# Mutating a minibinder against a bacterial MutT-like protein

The target is a bacterial MutT-like protein.

Target sequence: MPPFRLSAGILLYRRRRGTLQVFLVHPGGPFWAARDLGAWQIPKGAVEPGEQPPEAARREFREELGSEAEGPLEPLGRIRQSGGKWVEAYALAGDLDPAGIVSNQSEMEWPPRSGKTIFIPEVDRADWFTIDTARAKMLASQRPLLDRLERLAGA

Starting minibinder sequence: DIDNFTKEEMIKRAKKLFNLEGFDASDVEYIIIHPRGIVLEDKDENAIFFYFYQDDNGEIKADKYKIDR

In silico complex, binder last:
Amino acid sequence: MPPFRLSAGILLYRRRRGTLQVFLVHPGGPFWAARDLGAWQIPKGAVEPGEQPPEAARREFREELGSEAEGPLEPLGRIRQSGGKWVEAYALAGDLDPAGIVSNQSEMEWPPRSGKTIFIPEVDRADWFTIDTARAKMLASQRPLLDRLERLAGA
Amino acid sequence: DIDNFTKEEMIKRAKKLFNLEGFDASDVEYIIIHPRGIVLEDKDENAIFFYFYQDDNGEIKADKYKIDR
């Protein structure tokens, strides 16, 4: 059992007219609603007890996007995020319509101490980005995944 | 008095609380203002939402919500 938190996620990619593109998601809820640059990430989530990282990555992809992550996963290795969290990442070649995503929702009291609840999606929007744009959109801690993908896919 | 709670005072208090959580407020790079609340995020992507309220004694207090990325 590692002494750290482990998440797993999928960097979905495609090539359009010779250009490598990646699919990123934006977190739902009020904390990040106004933030664009530095807020996007790969779909990911915690590896559950008894679950292997690739299984967790596919499950979280389905939960956050409403689509199955079908096809071979290629390891991209780990990156470290704040709070002692590690993310095991996998590349997946594929296509997905960002307008068609259906993300699981959760309840949140908002505003705090109001007694009012809102429903927030795990992911409020998604899109395809070129590598250069993705570098600006992504969490800084995840940017190395782009370099690793370029090596894997032959940029 | 929470009705006189300026944006500047909210930032100042939030930075002190951020330091108390074991982070360095001088590393804060992003600030997002909400009514009676504020998100601080530092260069290492540590992010906390502080929500300010008045307690039963009229003192201004804060709830903190560490934001998991």
């Amino acid at each position: 059992m590692p002494p750290f938190r482990l998440s797993a996620g999928i960097l979905l990619y495609r090539r359009r007219r010779g250009t490598l593109q990646v699919f990123l998601v934006h977190p739902g809820g009020p904390f990040w609603a106004a933030r664009d640059l530095g807020a996007w990430q790969i779909p990911k989530g915690a590896v559950e007890p008894g679950e292997q990282p690739p299984e967790a990555a596919r499950r979280e992809f389905r939960e956050e996007l409403g689509s199955e992550a079908e096809g071979p996963l290629e390891p991209l290795g780990r990156i470290r995020q704040s709070g002692g969290k590690w993310v095991e990442a996998y590349a997946l070649a594929g296509d997905l319509d960002p307008a068609g995503i259906v993300s699981n929702q959760s309840e949140m009291e908002w505003p705090p101490r109001s007694g009012k609840t809102i429903f927030i999606p795990e992911v409020d929007r998604a899109d395809w980005f070129t590598i250069d744009t993705a570098r600006a959109k992504m969490l800084a801690s995840q940017r190395p995944l782009l370099d690793r993908l370029e090596r894997l896919a032959g940029a | 008095d929470i009705d006189n709670f300026t944006k500047e005072e909210m930032i100042k208090r939030a930075k002190k609380l951020f330091n108390l959580e074991g982070f360095d407020a001088s590393d804060v790079e992003y600030i997002i203002i909400h009514p009676r609340g504020i998100v601080l995020e530092d260069k290492d992507e540590n992010a906390i939402f502080f929500y300010f309220y008045q307690d039963d004694n009229g003192e201004i207090k804060a709830d903190k919500y560490k934001i998991d990325r």

All structures and outcomes here are computed rather than measured, with each effect drawn from comparing predicted interfaces.

## 1. E45R

Binder Glu45, on strand 3, hydrogen-bonds to target Ser141 and the backbone of Ala140 and Ser141. It also touches Leu139, and its own backbone bonds to Ser82.

Relative to the starting sequence, E45R is predicted to strongly disfavor complex formation and is dropped. The variant cannot be placed reliably on the target. A long, positive arginine probably cannot replace a carboxylate that accepts hydrogen bonds.

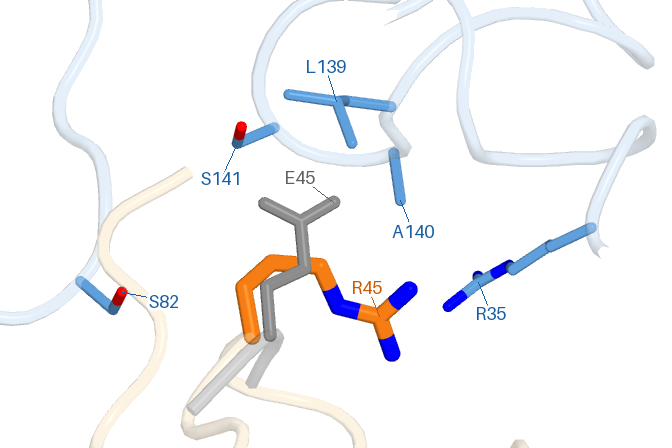
E45R near target Arg35, Ser82, Leu139, Ala140 and Ser141, with the old side chain gray, the new one orange and target residues blue. The close-ups each come from a single predicted structure, whose polar contacts are dashed; the description keeps to bonds found in a majority of the models.

## 2. Y51I

Binder Tyr51, on strand 3, rests against target Pro112 and Arg113.

With Y51I, predicted binding goes down sharply, so the parent sequence, the best design so far, stays. No trustworthy bound structure emerges, but isoleucine may be too short to cover this loop as the ring does.

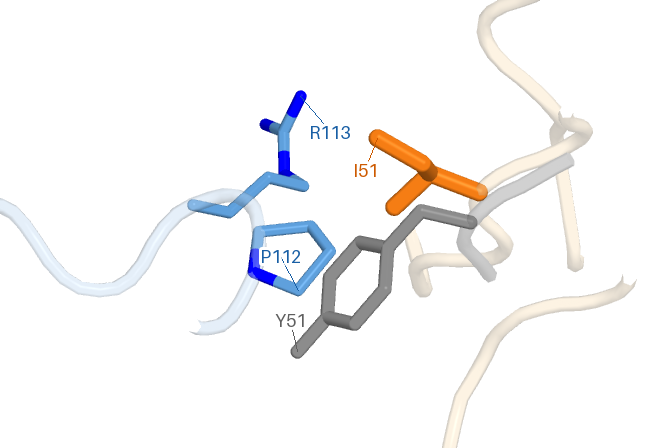
Y51I beside target Pro112 and Arg113.

## 3. E45D

This mutation shortens binder Glu45, the acid bonded to target Ala140 and Ser141, by one carbon.

By the model's reckoning, E45D is a weaker binder than the parent sequence and is set aside. Aspartate keeps the same contacts, so they do not explain the loss, though its shorter reach could strain the hydrogen bonds.

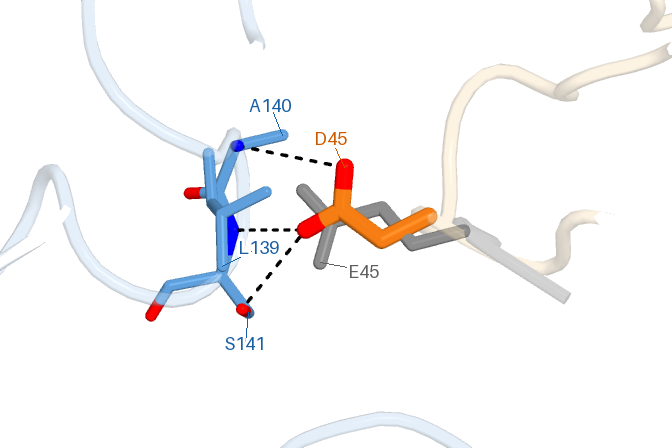
E45D beside target Leu139, Ala140 and Ser141.

## 4. H34F

Binder His34, on strand 1, lies against target Trp110.

What H34F does is boost predicted binding, and it joins the parent sequence. Phe34 retains Trp110 and also reaches target Pro30 and Phe31, while binder Val39 loses contact with target Trp32. The larger, nonpolar ring likely suits this hydrophobic patch better than histidine does.

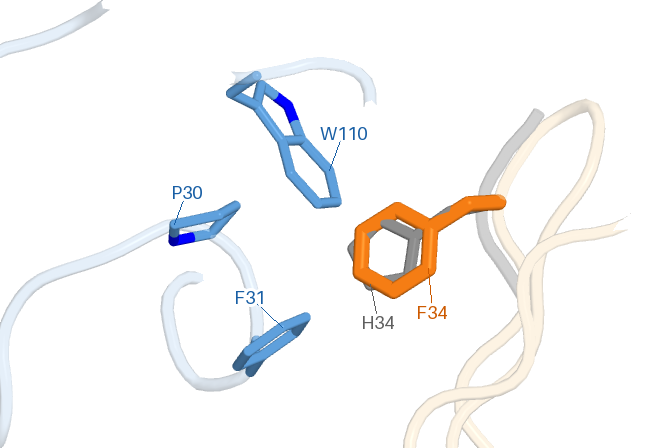
H34F among target Pro30, Phe31 and Trp110.

## 5. Y65F

Binder Tyr65, on strand 4, touches target Pro112 in the current parent sequence.

The predicted affinity of Y65F shows no real departure from the parent's, and tyrosine stays. Phenylalanine meets the same proline, suggesting that the hydroxyl adds little.

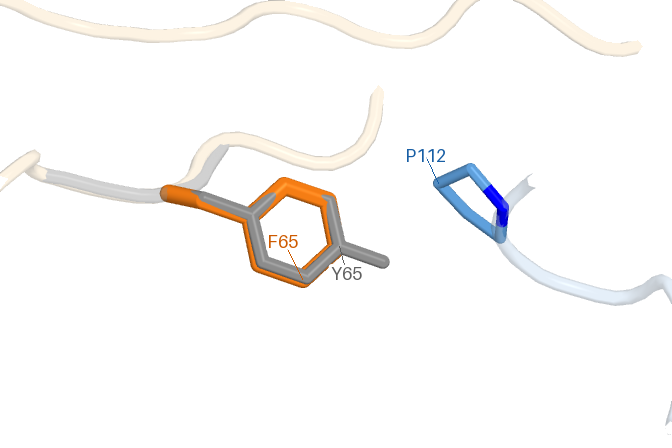
Y65F next to target Pro112.

## 6. E45S and N46T

On strand 3, binder Glu45 bonds to target Ser82, Ala140 and Ser141, while its neighbor Asn46 only grazes target Ser82 and Gly83.

Relative to the parent sequence, the pair seems to disfavor complex formation in the model and is not kept. Ser45 makes only glancing contact with the glutamate's partners, and Thr46 just brushes Ser82. The lost hydrogen bonds are a plausible cause, although neither mutation is tested alone.

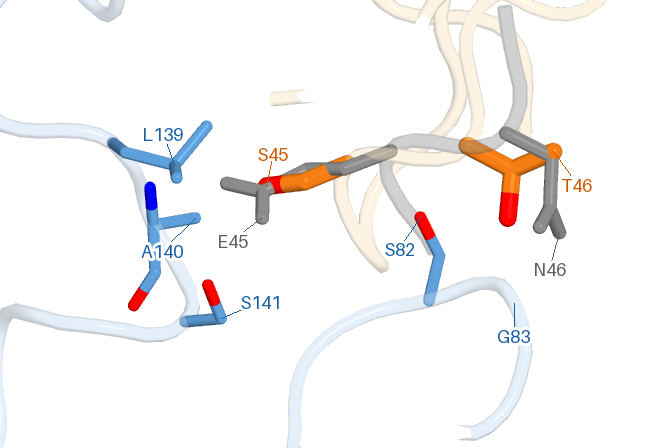
E45S and N46T near target Ser82, Gly83, Leu139, Ala140 and Ser141.

## 7. Y53E

Binder Tyr53, on strand 3, lies along target Arg113 and hydrogen-bonds to it.

With Y53E, computed binding goes down, and the parent sequence stands. Glu53 still touches Arg113 and forms a salt bridge with it. Binder Tyr51 gains target Pro111, but binder Ile32 and Glu45 lose packing against target Trp32 and Ala140, respectively. The charge pair may not repay the loss of the ring, particularly as binder Asp63 already pairs with this arginine.

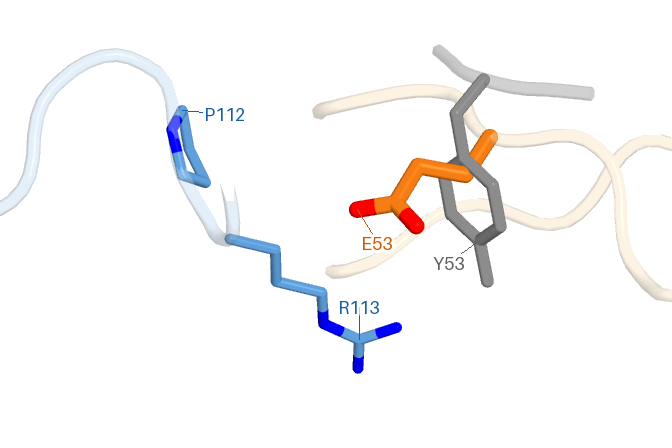
Y53E beside target Pro112 and Arg113.

## 8. Y30V and I32T

On strand 1, binder Tyr30 leans on target Arg35, and binder Ile32 on target Trp32.

By the model's reckoning, this variant is a stronger binder than the parent sequence, and both mutations are carried forward with H34F. The Val30 backbone hydrogen-bonds to Arg35, and Thr32 bonds to the backbone of target Phe31.

The salt bridge to Arg35 passes from binder Glu41 to Glu29, and binder Arg69 no longer sits near that like charge. Binder Ile31 gains Trp32 as Ile67 loses it, and binder Tyr51 reaches target Pro111. Smaller side chains may let the strand settle against the target loop, but the credit cannot be divided between the mutations.

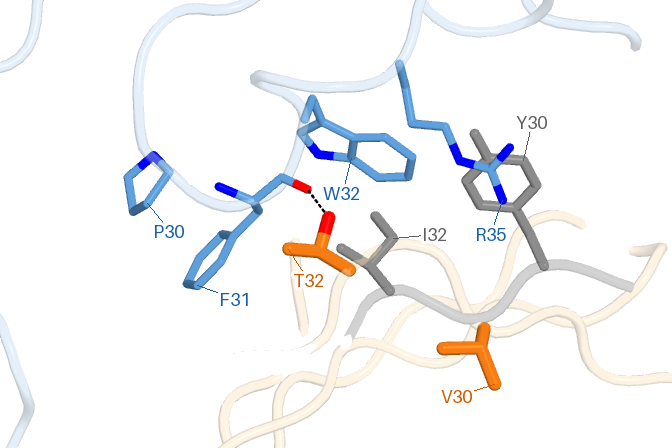
Y30V and I32T along target Pro30, Phe31, Trp32 and Arg35.

## 9. R36H

Binder Arg36 sits in a loop and makes no lasting contact with the target.

R36H basically leaves predicted binding as it was and is not adopted. Histidine finds no steady partner either, which probably explains the tolerance. The contact between binder Tyr51 and target Pro111 lapses without evident cost.

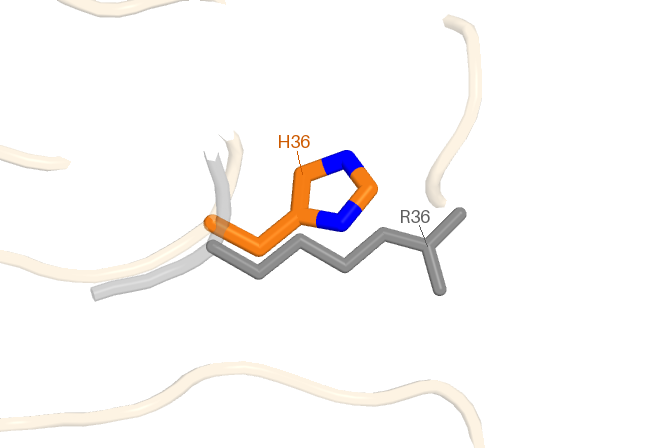
R36H, with no target residue near enough to show.

## 10. Y65F

Binder Tyr65 still rests on target Pro112 now that the parent sequence includes Y30V and I32T.

The affinity prediction for Y65F is essentially no change, so tyrosine remains. Phe65 holds Pro112, although the backbone bond from binder Val30 to target Arg35 disappears. The hydroxyl again looks dispensable.

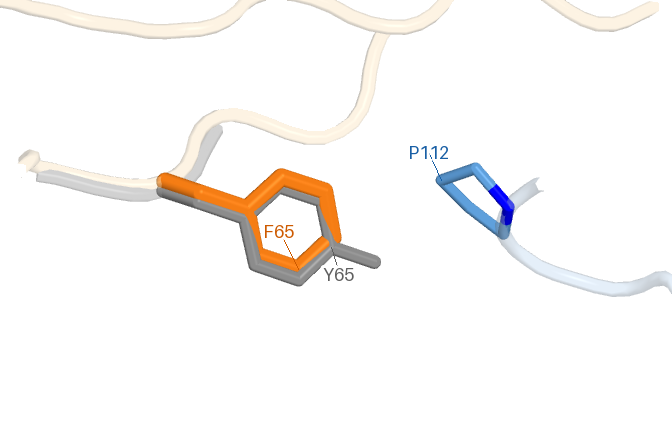
Y65F against target Pro112.

## 11. Y51L

Binder Tyr51 now covers target Pro111 and Pro112.

Relative to the parent sequence, Y51L is expected to disfavor complex formation and is discarded. Leu51 touches target Pro112 and Arg113 but misses Pro111. Binder Tyr53 loses its hydrogen bond to Arg113, and binder Tyr65 leaves Pro112. Together with Y51I, this suggests that aliphatic side chains cannot match tyrosine in fitting the proline loop and supporting neighboring rings.

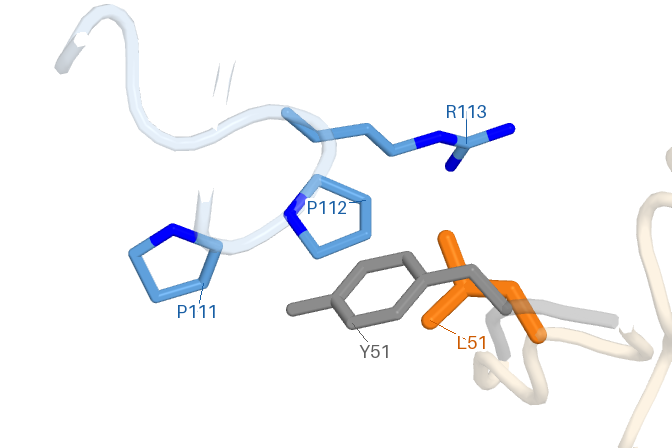
Y51L beside target Pro111, Pro112 and Arg113.

## 12. D68Q and R69F

In the binder's tail, Asp68 forms salt bridges with target Arg5 and Lys85. Binder Arg69 lies against target Trp32 and Leu139, bonds to the Gly38 backbone, and uses its own backbone to bond to Lys44.

With both mutations, predicted binding falls steeply, and neither is kept. Gln68 retains only a hydrogen bond to Arg5. Phe69 preserves the packing and the Lys44 bond and adds a backbone bond to Lys85, but loses Gly38. Other contacts shift too. The missing salt bridges and Gly38 bond are likely causes, though their shares are unknown.

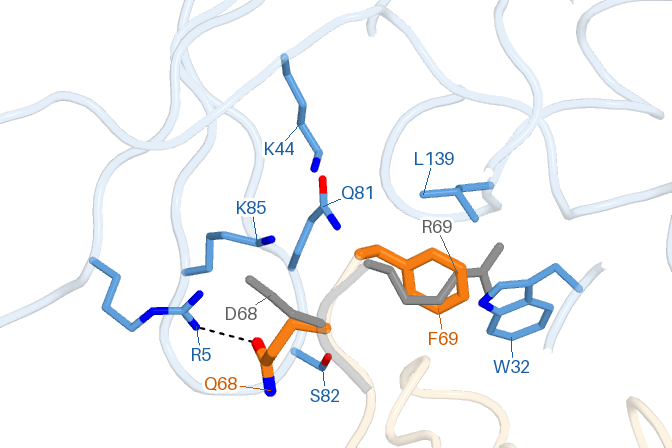
D68Q and R69F among target Arg5, Trp32, Lys44, Lys85 and Leu139.

## 13. F49V

Binder Phe49, on strand 3, spans target Phe31, Trp110 and Pro112.

What F49V does is greatly reduce modelled binding, so phenylalanine stays. Valine reaches only Phe31, and binder Tyr51 and Tyr65 lose target Pro111 and Pro112, respectively. The small side chain probably leaves a gap where the ring bridges separate target segments.

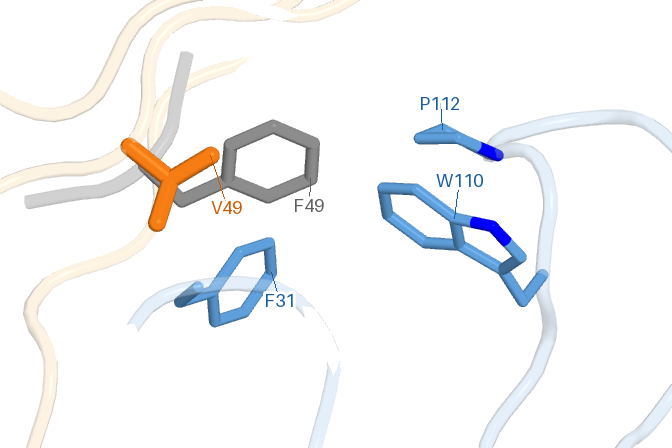
F49V among target Phe31, Trp110 and Pro112.

## 14. E45V and Y51L

Binder Glu45 hydrogen-bonds to target Ala140 and Ser141, while binder Tyr51 sits on target Pro111 and Pro112.

The predicted affinity of this variant shows a large decline from the parent sequence, which is retained. Val45 keeps its backbone bond to target Ser82 and touches Leu139, but loses the bonds to Ala140 and Ser141. Leu51 meets only Pro112. Binder Asp44 gains a backbone bond to Ser82. Since Y51L alone costs less, removing the carboxylate likely adds to the damage.

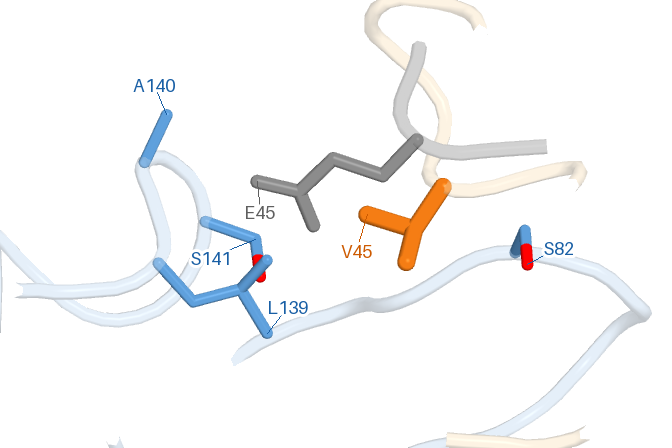
E45V near target Ser82, Leu139, Ala140 and Ser141.

## 15. L20E and Y65F

Binder Leu20, on helix 1, has no consistent target partner, and binder Tyr65 touches target Pro112.

Relative to the parent sequence, the pair seems to leave modelled complex formation unaffected and is not carried forward. Glu20 makes no stable contact and Phe65 keeps Pro112, so the target presumably meets much the same surface.

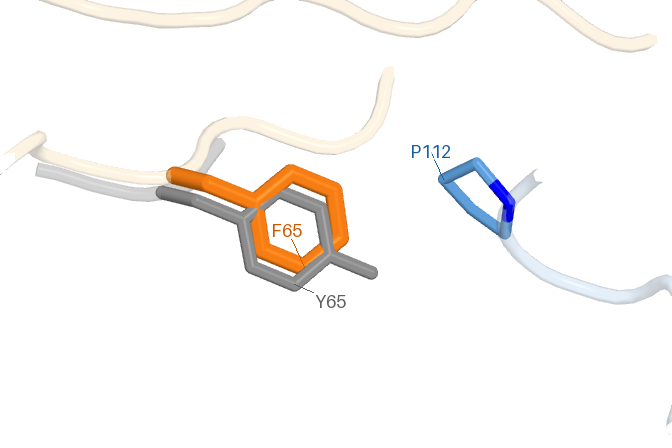
Y65F alongside target Pro112.

## 16. K7N

Binder Lys7, on helix 1, does not steadily engage the target.

With K7N, predicted binding stays about level, and lysine is kept. Asparagine also lacks a lasting contact, suggesting that this position matters little to the interface.

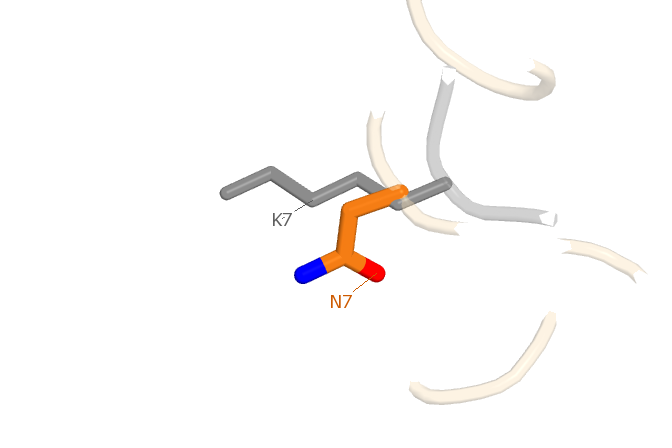
K7N, with no target residue close enough to draw.

## 17. K7N and R36H

Neither binder Lys7 in the helix nor Arg36 in the loop has a persistent target contact.

By the model's reckoning, this variant binds about as well as the parent sequence, which stays. Neither new residue gains a steady partner. Binder Val30, Tyr51 and Tyr65 lose contacts with target Arg35, Pro111 and Pro112, respectively, while binder Ile67 regains target Trp32. These shifting contacts may be of minor importance.

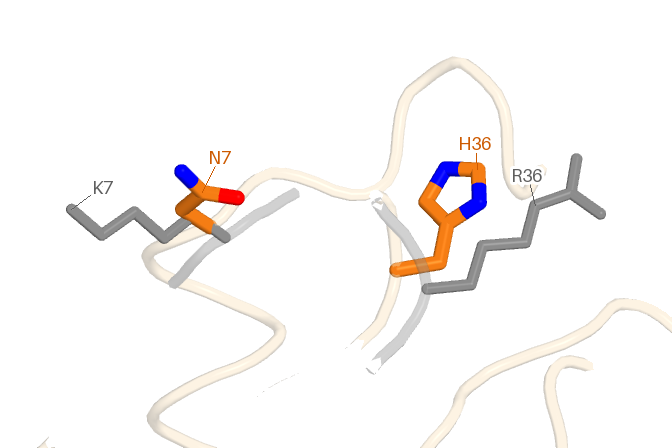
K7N and R36H, with no target residue near enough to show.

## The resulting design

The best design carries Y30V, I32T and H34F. It has a confidently modelled interface and is predicted to bind far better than the starting sequence.

Final sequence: DIDNFTKEEMIKRAKKLFNLEGFDASDVEVITIFPRGIVLEDKDENAIFFYFYQDDNGEIKADKYKIDR

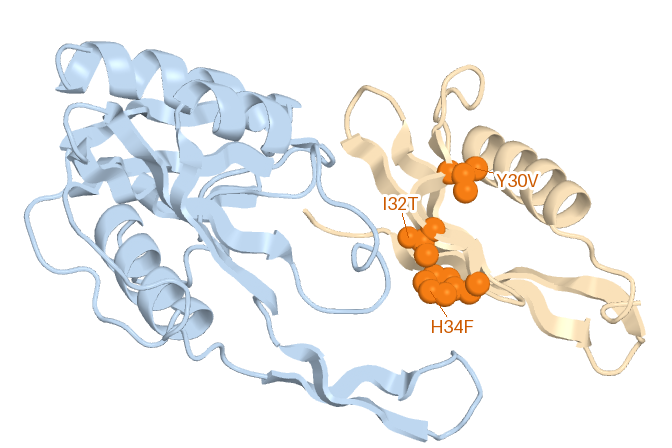
The final complex, with the target pale blue, the binder pale orange and the side chains changed by Y30V, I32T and H34F as orange spheres.

## What this target wants from a binder

The predictions favor an aromatic binder face over target Pro30, Phe31 and the stretch from Trp110 to Arg113. That means phenylalanine at binder positions 34 and 49 and tyrosine at 51 and 53, with either ring serving at 65. Near target Phe31 and Arg35, they prefer the compact binder pair Val30 and Thr32, the latter hydrogen-bonding to the target backbone.

Around this face, they favor well-placed polar groups: binder Glu45 reaching target Ala140 and Ser141, and the binder's Asp68 and Arg69 together engaging target Arg5, Lys85 and Gly38.

They argue against aliphatic replacements at binder positions 49 and 51, shortening or reversing the acid at 45, neutralizing both tail residues, and trading Tyr53 for a salt bridge. The mutations tried at binder positions 7, 20 and 36 bring no predicted gain.